Target, photosystem I assembly protein Ycf3 from Chlorodendraceae: MSKNNNFVDQAFTVIADVLLKVLPISNREKSAFTYYREGMDAQEEGEYSEALYNYYEALRLEVDPYDRSFIYYNLAIVYTRIGDYDRALKYYFQTLEIQPSIPQALNNVAVIFHRRGEQAIETGDLRKANIFFDKAGDYWREAVRVLPNKYIAAENWLKMTGRNEKI

Starting minibinder: MSDDDDDDRSRRSFAADAGADAIFSALLSSGFTPSEARRLVSHLILIRRRRSPSSPKPRYEYLEFARAFFRALANGDDDDAAAAFA

A model of the two together, with the target as the first chain:
Amino acid sequence: MSKNNNFVDQAFTVIADVLLKVLPISNREKSAFTYYREGMDAQEEGEYSEALYNYYEALRLEVDPYDRSFIYYNLAIVYTRIGDYDRALKYYFQTLEIQPSIPQALNNVAVIFHRRGEQAIETGDLRKANIFFDKAGDYWREAVRVLPNKYIAAENWLKMTGRNEKI
Amino acid sequence: MSDDDDDDRSRRSFAADAGADAIFSALLSSGFTPSEARRLVSHLILIRRRRSPSSPKPRYEYLEFARAFFRALANGDDDDAAAAFA
Repeated sequence: MSKNNNFVDQAFTVIADVLLKVLPISNREKSAFTYYREGMDAQEEGEYSEALYNYYEALRLEVDPYDRSFIYYNLAIVYTRIGDYDRALKYYFQTLEIQPSIPQALNNVAVIFHRRGEQAIETGDLRKANIFFDKAGDYWREAVRVLPNKYIAAENWLKMTGRNEKI
Repeated sequence: MSDDDDDDRSRRSFAADAGADAIFSALLSSGFTPSEARRLVSHLILIRRRRSPSSPKPRYEYLEFARAFFRALANGDDDDAAAAFA
């Protein structure tokens, strides 16, 4: 039987509800879990103000650095979606400090630097553009190294610009 | 070769985890096949075993994996979602 988005949402709800019941966690941890899940739901619906509120509430309650890194990661994605690239990079860097090899975080950082490079071209600042493209290349090379054949557009861009080899 | 014994031991180990049993039963009740339910629960057990014994139990990693897993099932992509943790 084929699956659809309604089935996916139902399945996710089932798993989230069961996890909340069976995990041997404190009431604080249950509250953080619930905020995180509601942040995920709001993010999926494009309700970014609600997503931020829920993720910040989860972050206020969460103490374990590894678990905080998941919250940082989703905050970065939400800020990317709303166009606040400075805050997005802040939270991606906090994510990567704790989990250095998340391919999607590395790719998303590269995309932001690539966008800055393109903006610098539009203003005629080719030296600044090249600095940003070099940064994008650094992060894309790492993303491709960690997960080959996933980021095809990045691999092509690295080849086309002569950035596919480091050093 | 003890390949059959390893499969039996894996099945019994899988079924002995009380949290895993609850998740498996809930998935079956929601209309998932036993194969789909087994694949999801096996990965959740693997995620749990990767954490240091002194670390809190995974919570957000479970949610993130579950959402990715169901998206892959909806798209008909069994291999990429089940194999990738990135």

Every structure and effect described here was computed, and none rests on a binding measurement.

A74W, in the binder's helix 4, was predicted to be severely damaging. The alanine had only grazed target K3 and V8, and with tryptophan no reliable bound pose emerged. There may have been too little room for an indole ring, but no contacts were available to confirm that.

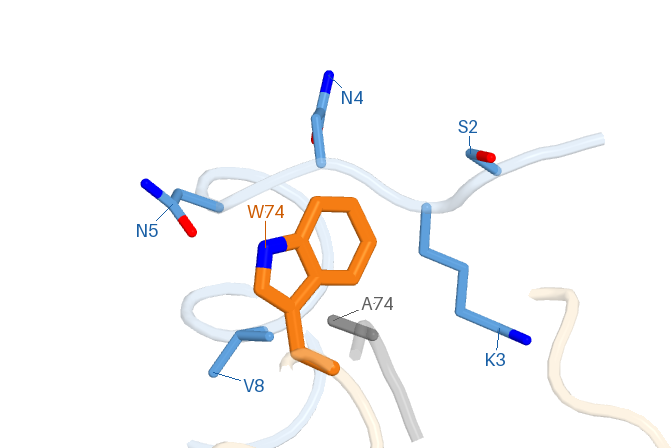
Binder A74W near target K3, N4 and V8, with the old side chain gray, the new one orange and target residues blue. Only one of the repeated predictions is pictured each time, with dashes for its possible hydrogen bonds; the text counts only contacts that most of the models share.

E61Y, earlier in the same helix, was predicted to be highly deleterious. The glutamate had hydrogen-bonded to target Y66 and rested against target F70. Tyrosine might seem a good match for those aromatics, yet the mutant had no dependable pose, perhaps because a rigid ring could not reproduce the carboxylate's geometry.

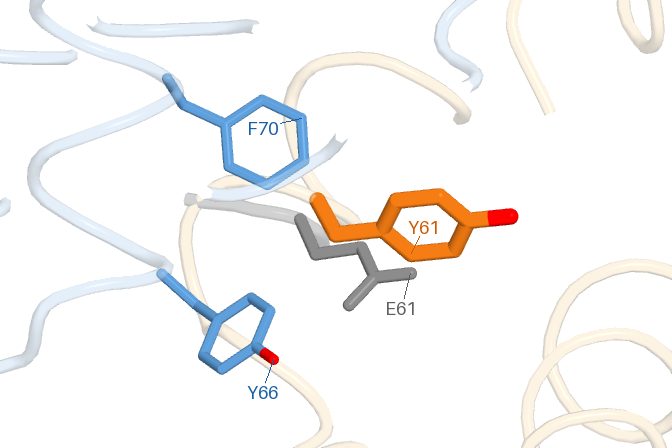
Binder E61Y beside target Y66 and F70.

K57P/E64Q was expected to be a stronger binder and became the baseline. In the loop before helix 4, the binder's lysine had touched target P24, whereas proline lay against L23 and I25. Q64 kept the glutamate's hydrogen bonds to target Y36 and N74, while its packing moved from Y36 to F70 and Y73. A stiffer loop and a neutral amide among aromatics could both have helped, but neither swap was tested alone.

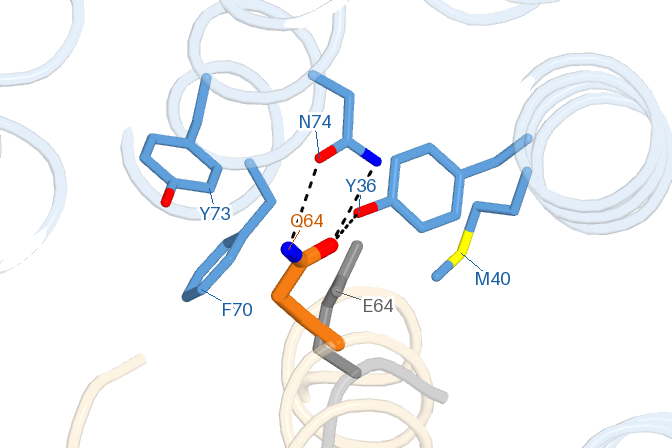
Binder E64Q among target Y36, M40, F70, Y73 and N74.

The prediction for A26V/L40H was a much weaker binder. Binder A26, in helix 2, had brushed target V14 and V18, and L40, in helix 3, had packed against target I15. Neither replacement held a steady contact, and binder I23 lost target L19. A polar histidine may have suited this greasy surface poorly, though the valine could also have contributed.

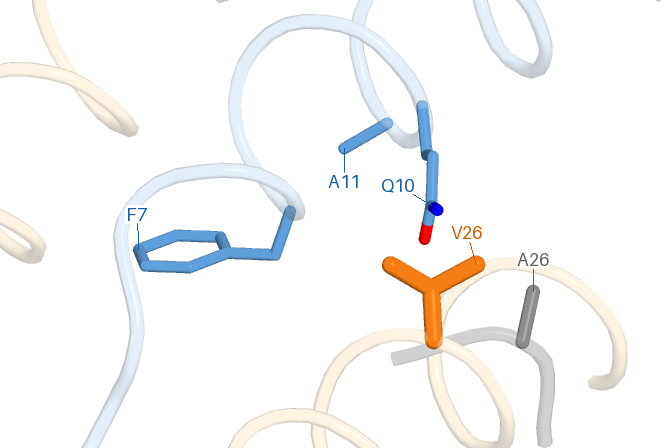
Binder A26V with target F7, Q10 and A11, the old binder superimposed on the new pose.

L63E was predicted to be damaging. This helix 4 leucine had nestled among target F12, A16, F33, Y36, R37 and M40, and glutamate retained only F33, Y36 and R37. Binder Y60 gained contact with target F33, but binder I23, L27 and P57 each lost hydrophobic packing. The likely problem was putting a charge in a largely nonpolar pocket.

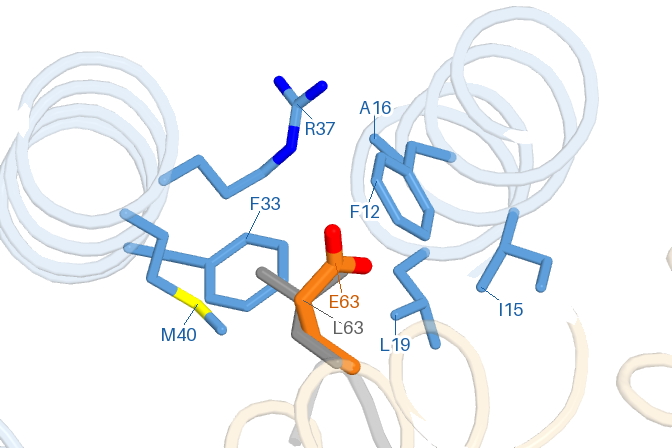
Binder L63E amid target F12, A16, F33, R37 and M40.

Y60V was predicted to be neutral, so the baseline stood. The helix 4 tyrosine had contacted target A32, Y36, E62, D67, F70 and I71, with a hydrogen bond to E62. Valine gave up A32 and E62 but kept the rest. New backbone hydrogen bonds from binder residues 59 to 61 to target D67 may have offset the smaller side chain.

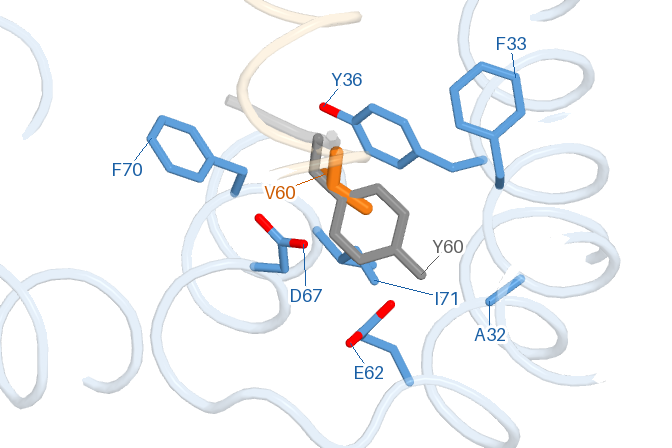
Binder Y60V with target A32, Y36, E62, D67, F70 and I71.

With I23E/L27T, both in helix 2, the mutant was expected to be a weaker binder. Binder I23 had covered target I15, V18 and L19, while glutamate found no stable partner. Position 27 traded leucine's contact with target I15 for threonine's with V18, and binder F24 also reached V18. Together, the polar swaps probably made a poorer cover for this hydrophobic target helix.

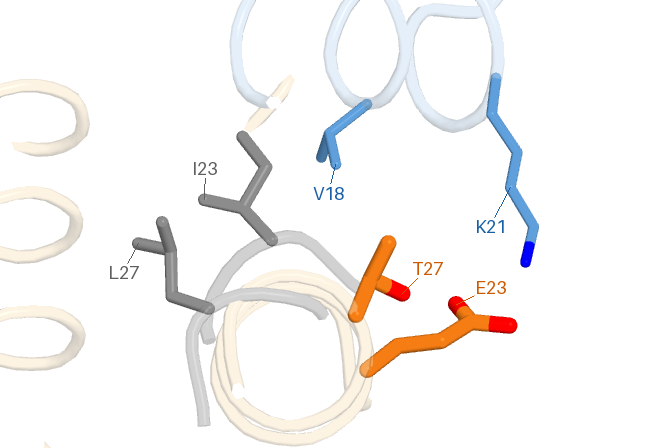
Binder I23E/L27T near target V18 and K21, the old binder superimposed on the new pose.

Y60F was predicted to be beneficial and was carried forward. Phenylalanine kept all of the tyrosine's packing and dropped only the hydrogen bond to target E62. That bond may not have repaid the cost of stripping water from the hydroxyl. Valine had also lacked the hydroxyl but filled less of the site, which could explain why it only broke even.

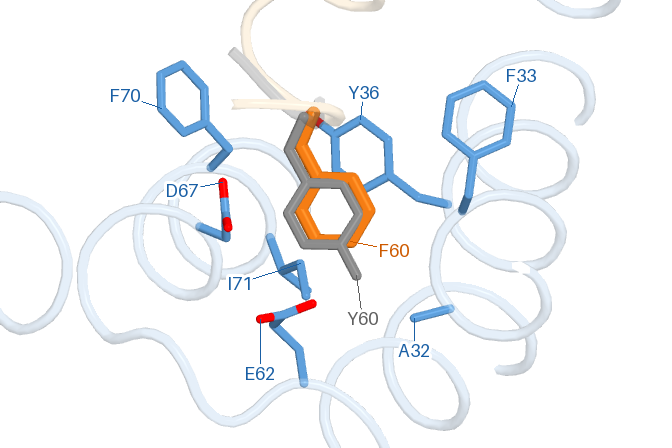
Binder Y60F surrounded by target A32, Y36, E62, D67, F70 and I71.

A26E was predicted to be tolerated, without displacing the baseline. Like the alanine, the binder's glutamate touched target V18, and it added a salt bridge to K21. Meanwhile binder R59 lost a hydrogen bond to the backbone of target E29. A salt bridge at the edge of an interface competes with water, so it may have been worth little.

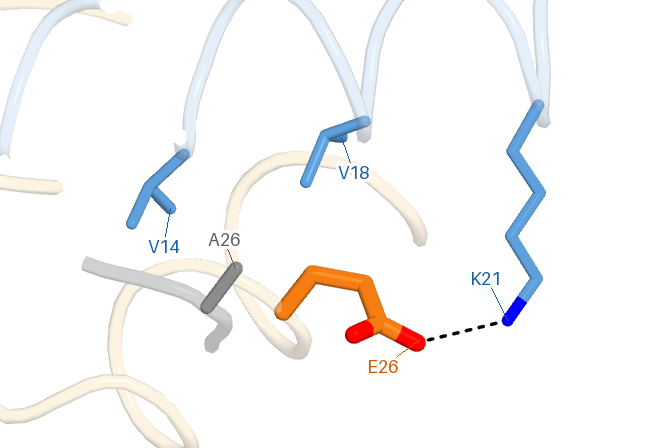
Binder A26E next to target V14, V18 and K21.

R59K/F70V, both in helix 4, was predicted to be advantageous and became the new baseline. Binder K59 kept the arginine's salt bridges to target E62 and D67, but lost I25 and the hydrogen bond to the E29 backbone. V70 still met target F7, V8 and A11, giving up F12 and I15. Binder F32 shifted from target F7 to V14 and I15, and binder I23 gained V22. Since both new side chains touched less, repacking nearby may have supplied the benefit, which could not be assigned to either swap.

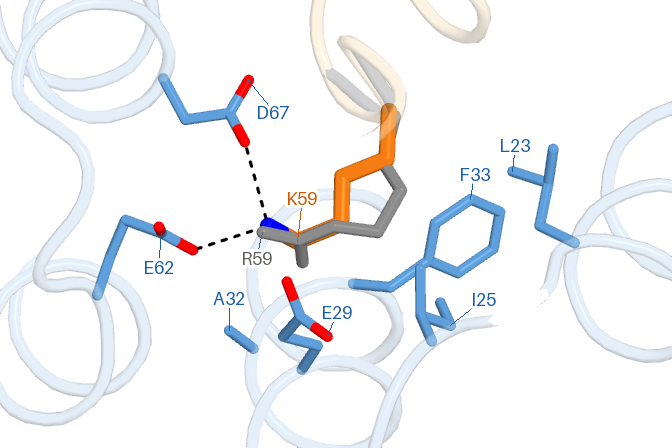
Binder R59K with target I25, E29, F33, E62 and D67.

For I23V/G76D, the predicted effect was neutral, and it was not kept. Binder V23 held on to target V18 but no longer reached V22, while loop position 76 made no lasting contact as either glycine or aspartate. Set beside the earlier mutant containing I23E, this suggested that staying nonpolar at 23 mattered more than exact size, although both results involved a second swap.

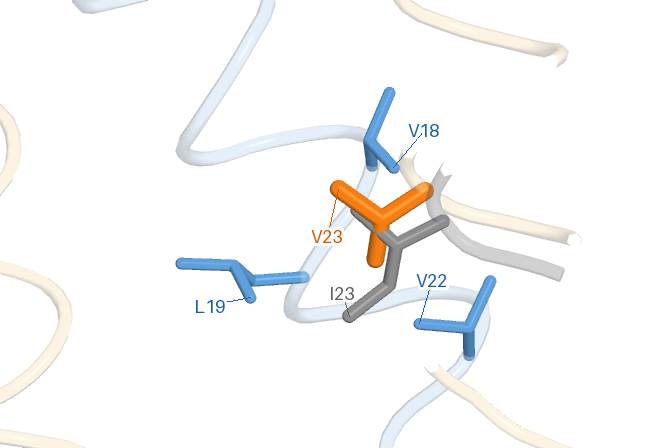
Binder I23V facing target V18, L19 and V22.

A16G, in the binder's helix 1, was predicted to be neutral and left the baseline in place. Neither residue had a steady contact with the target. Binder L73 lost its contact with target F7, apparently at little cost.

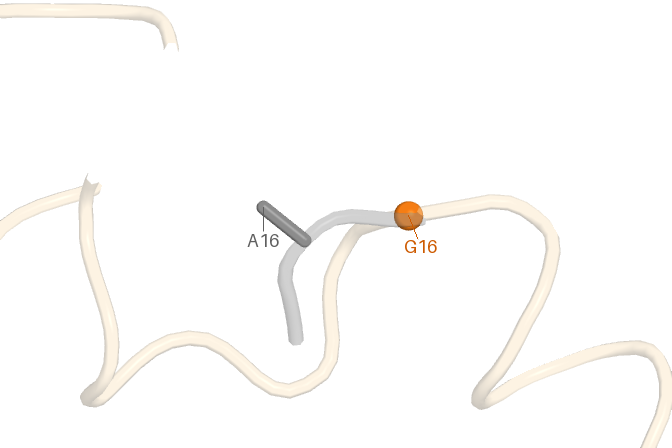
Binder A16G, with no target residue close enough to draw.

The helix 4 pair R67K/F69E was predicted to be deleterious. Binder K67 still lay against target F12 and M40 but lacked the arginine's salt bridges to D41 and E44. Binder F69 had only skimmed target I15, and glutamate there made no steady contact. Either the lost bridges or the replacement of an aromatic by a charge could have been responsible.

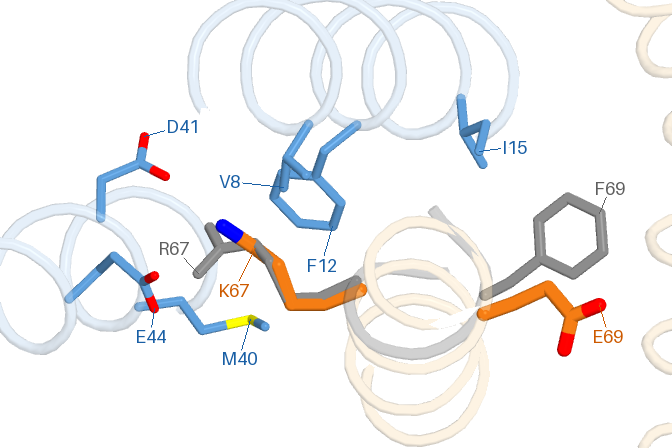
Binder R67K/F69E with target V8, F12, I15, M40, D41 and E44.

R67E alone was predicted to be tolerated, with no gain over the baseline. The binder's glutamate lost the same salt bridges and sat close to the like charge of target E44, yet kept the packing against F12 and M40. That packing therefore seemed more important than the charge. It also made F69E the likelier culprit in the previous mutant, possibly through disturbing the binder's own fold.

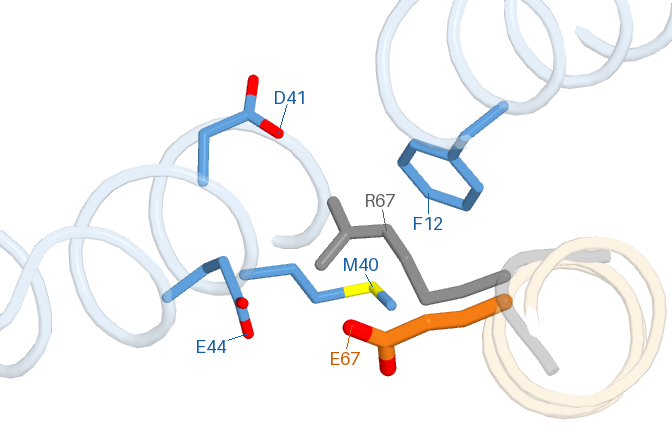
Binder R67E beside target F12, M40, D41 and E44.

A18L, in a binder loop, was expected to be neither a stronger nor a weaker binder, and was not adopted. Alanine had made no steady contact, and leucine merely brushed target V22 and L23. The extra hydrophobic surface was probably too peripheral to count.

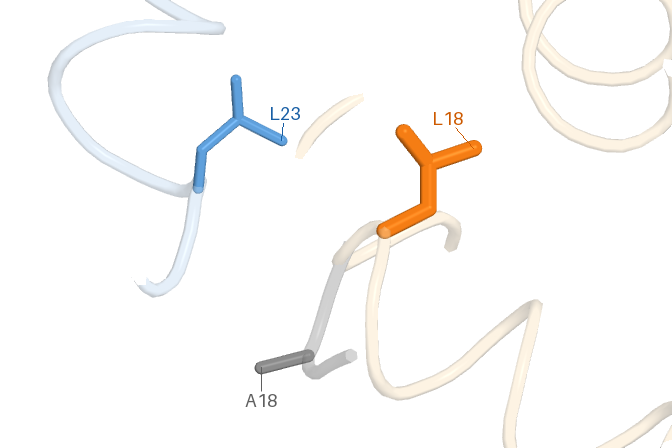
Binder A18L near target L23, the old binder superimposed on the new pose.

F60K/Y62W was predicted to be severely damaging. Binder K60 formed a salt bridge to target E62 and a backbone hydrogen bond to D67, still touching Y36, F70 and I71 but losing A32. W62 met target L19 and L23, just as tyrosine had. In the preceding loop, binder P56 lost target D64, and P57 moved from P24 and I25 to L23. Burying a charge at 60 or crowding the loop with tryptophan could have caused the drop, but the contacts did not separate these possibilities.

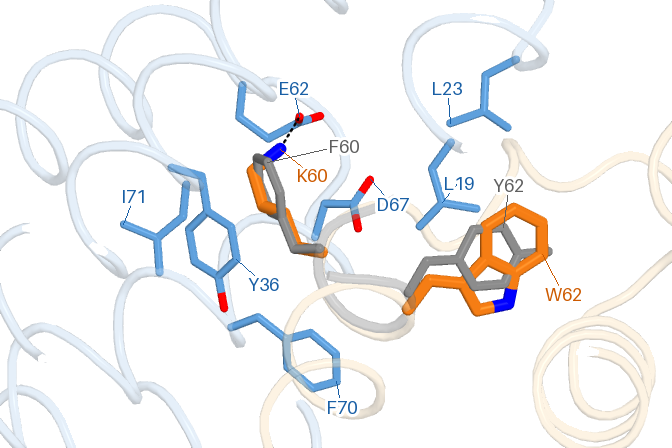
Binder F60K/Y62W with target L19, L23, Y36, E62, D67, F70 and I71.

The best design overall combined K57P, R59K, Y60F, E64Q and F70V, and was expected to be a much stronger binder than the start, with a confidently modelled interface.

Its sequence: MSDDDDDDRSRRSFAADAGADAIFSALLSSGFTPSEARRLVSHLILIRRRRSPSSPPPKFEYLQFARAFVRALANGDDDDAAAAFA

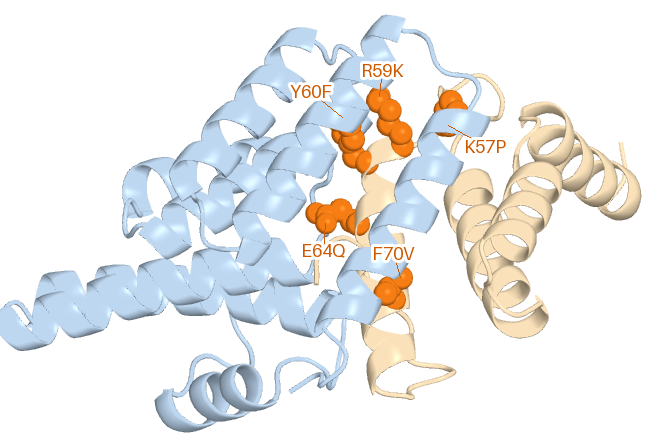
The final complex, with the target pale blue, the binder pale orange and side chains changed from the start as orange spheres.

Against this target, the predictions favored an interface carried by the binder's helix 4 with two hydrophobic anchors. One was phenylalanine at 60, among target A32, Y36, F70 and I71, and the other was leucine at 63, against target F12, F33 and M40. Around them, the preferred binder had a positive residue at 59 for target E62 and D67, glutamate at 61 for target Y66, and glutamine at 64 for target Y36 and N74. Proline at 57 and valine at 70 also featured, though the support for these, as for K59 and Q64, came from paired swaps. Binder 67 appeared to need a side chain that reached target F12 and M40 more than any particular charge.

The predictions also favored keeping binder 23, 27 and 40 nonpolar along the target helix bearing I15 and V18, and retaining binder F69 and Y62, again on evidence from pairs. They argued against tryptophan at 74, tyrosine at 61, glutamate at 63 and the F60K/Y62W combination, while an extra salt bridge or hydrophobic contact at the rim brought no predicted gain.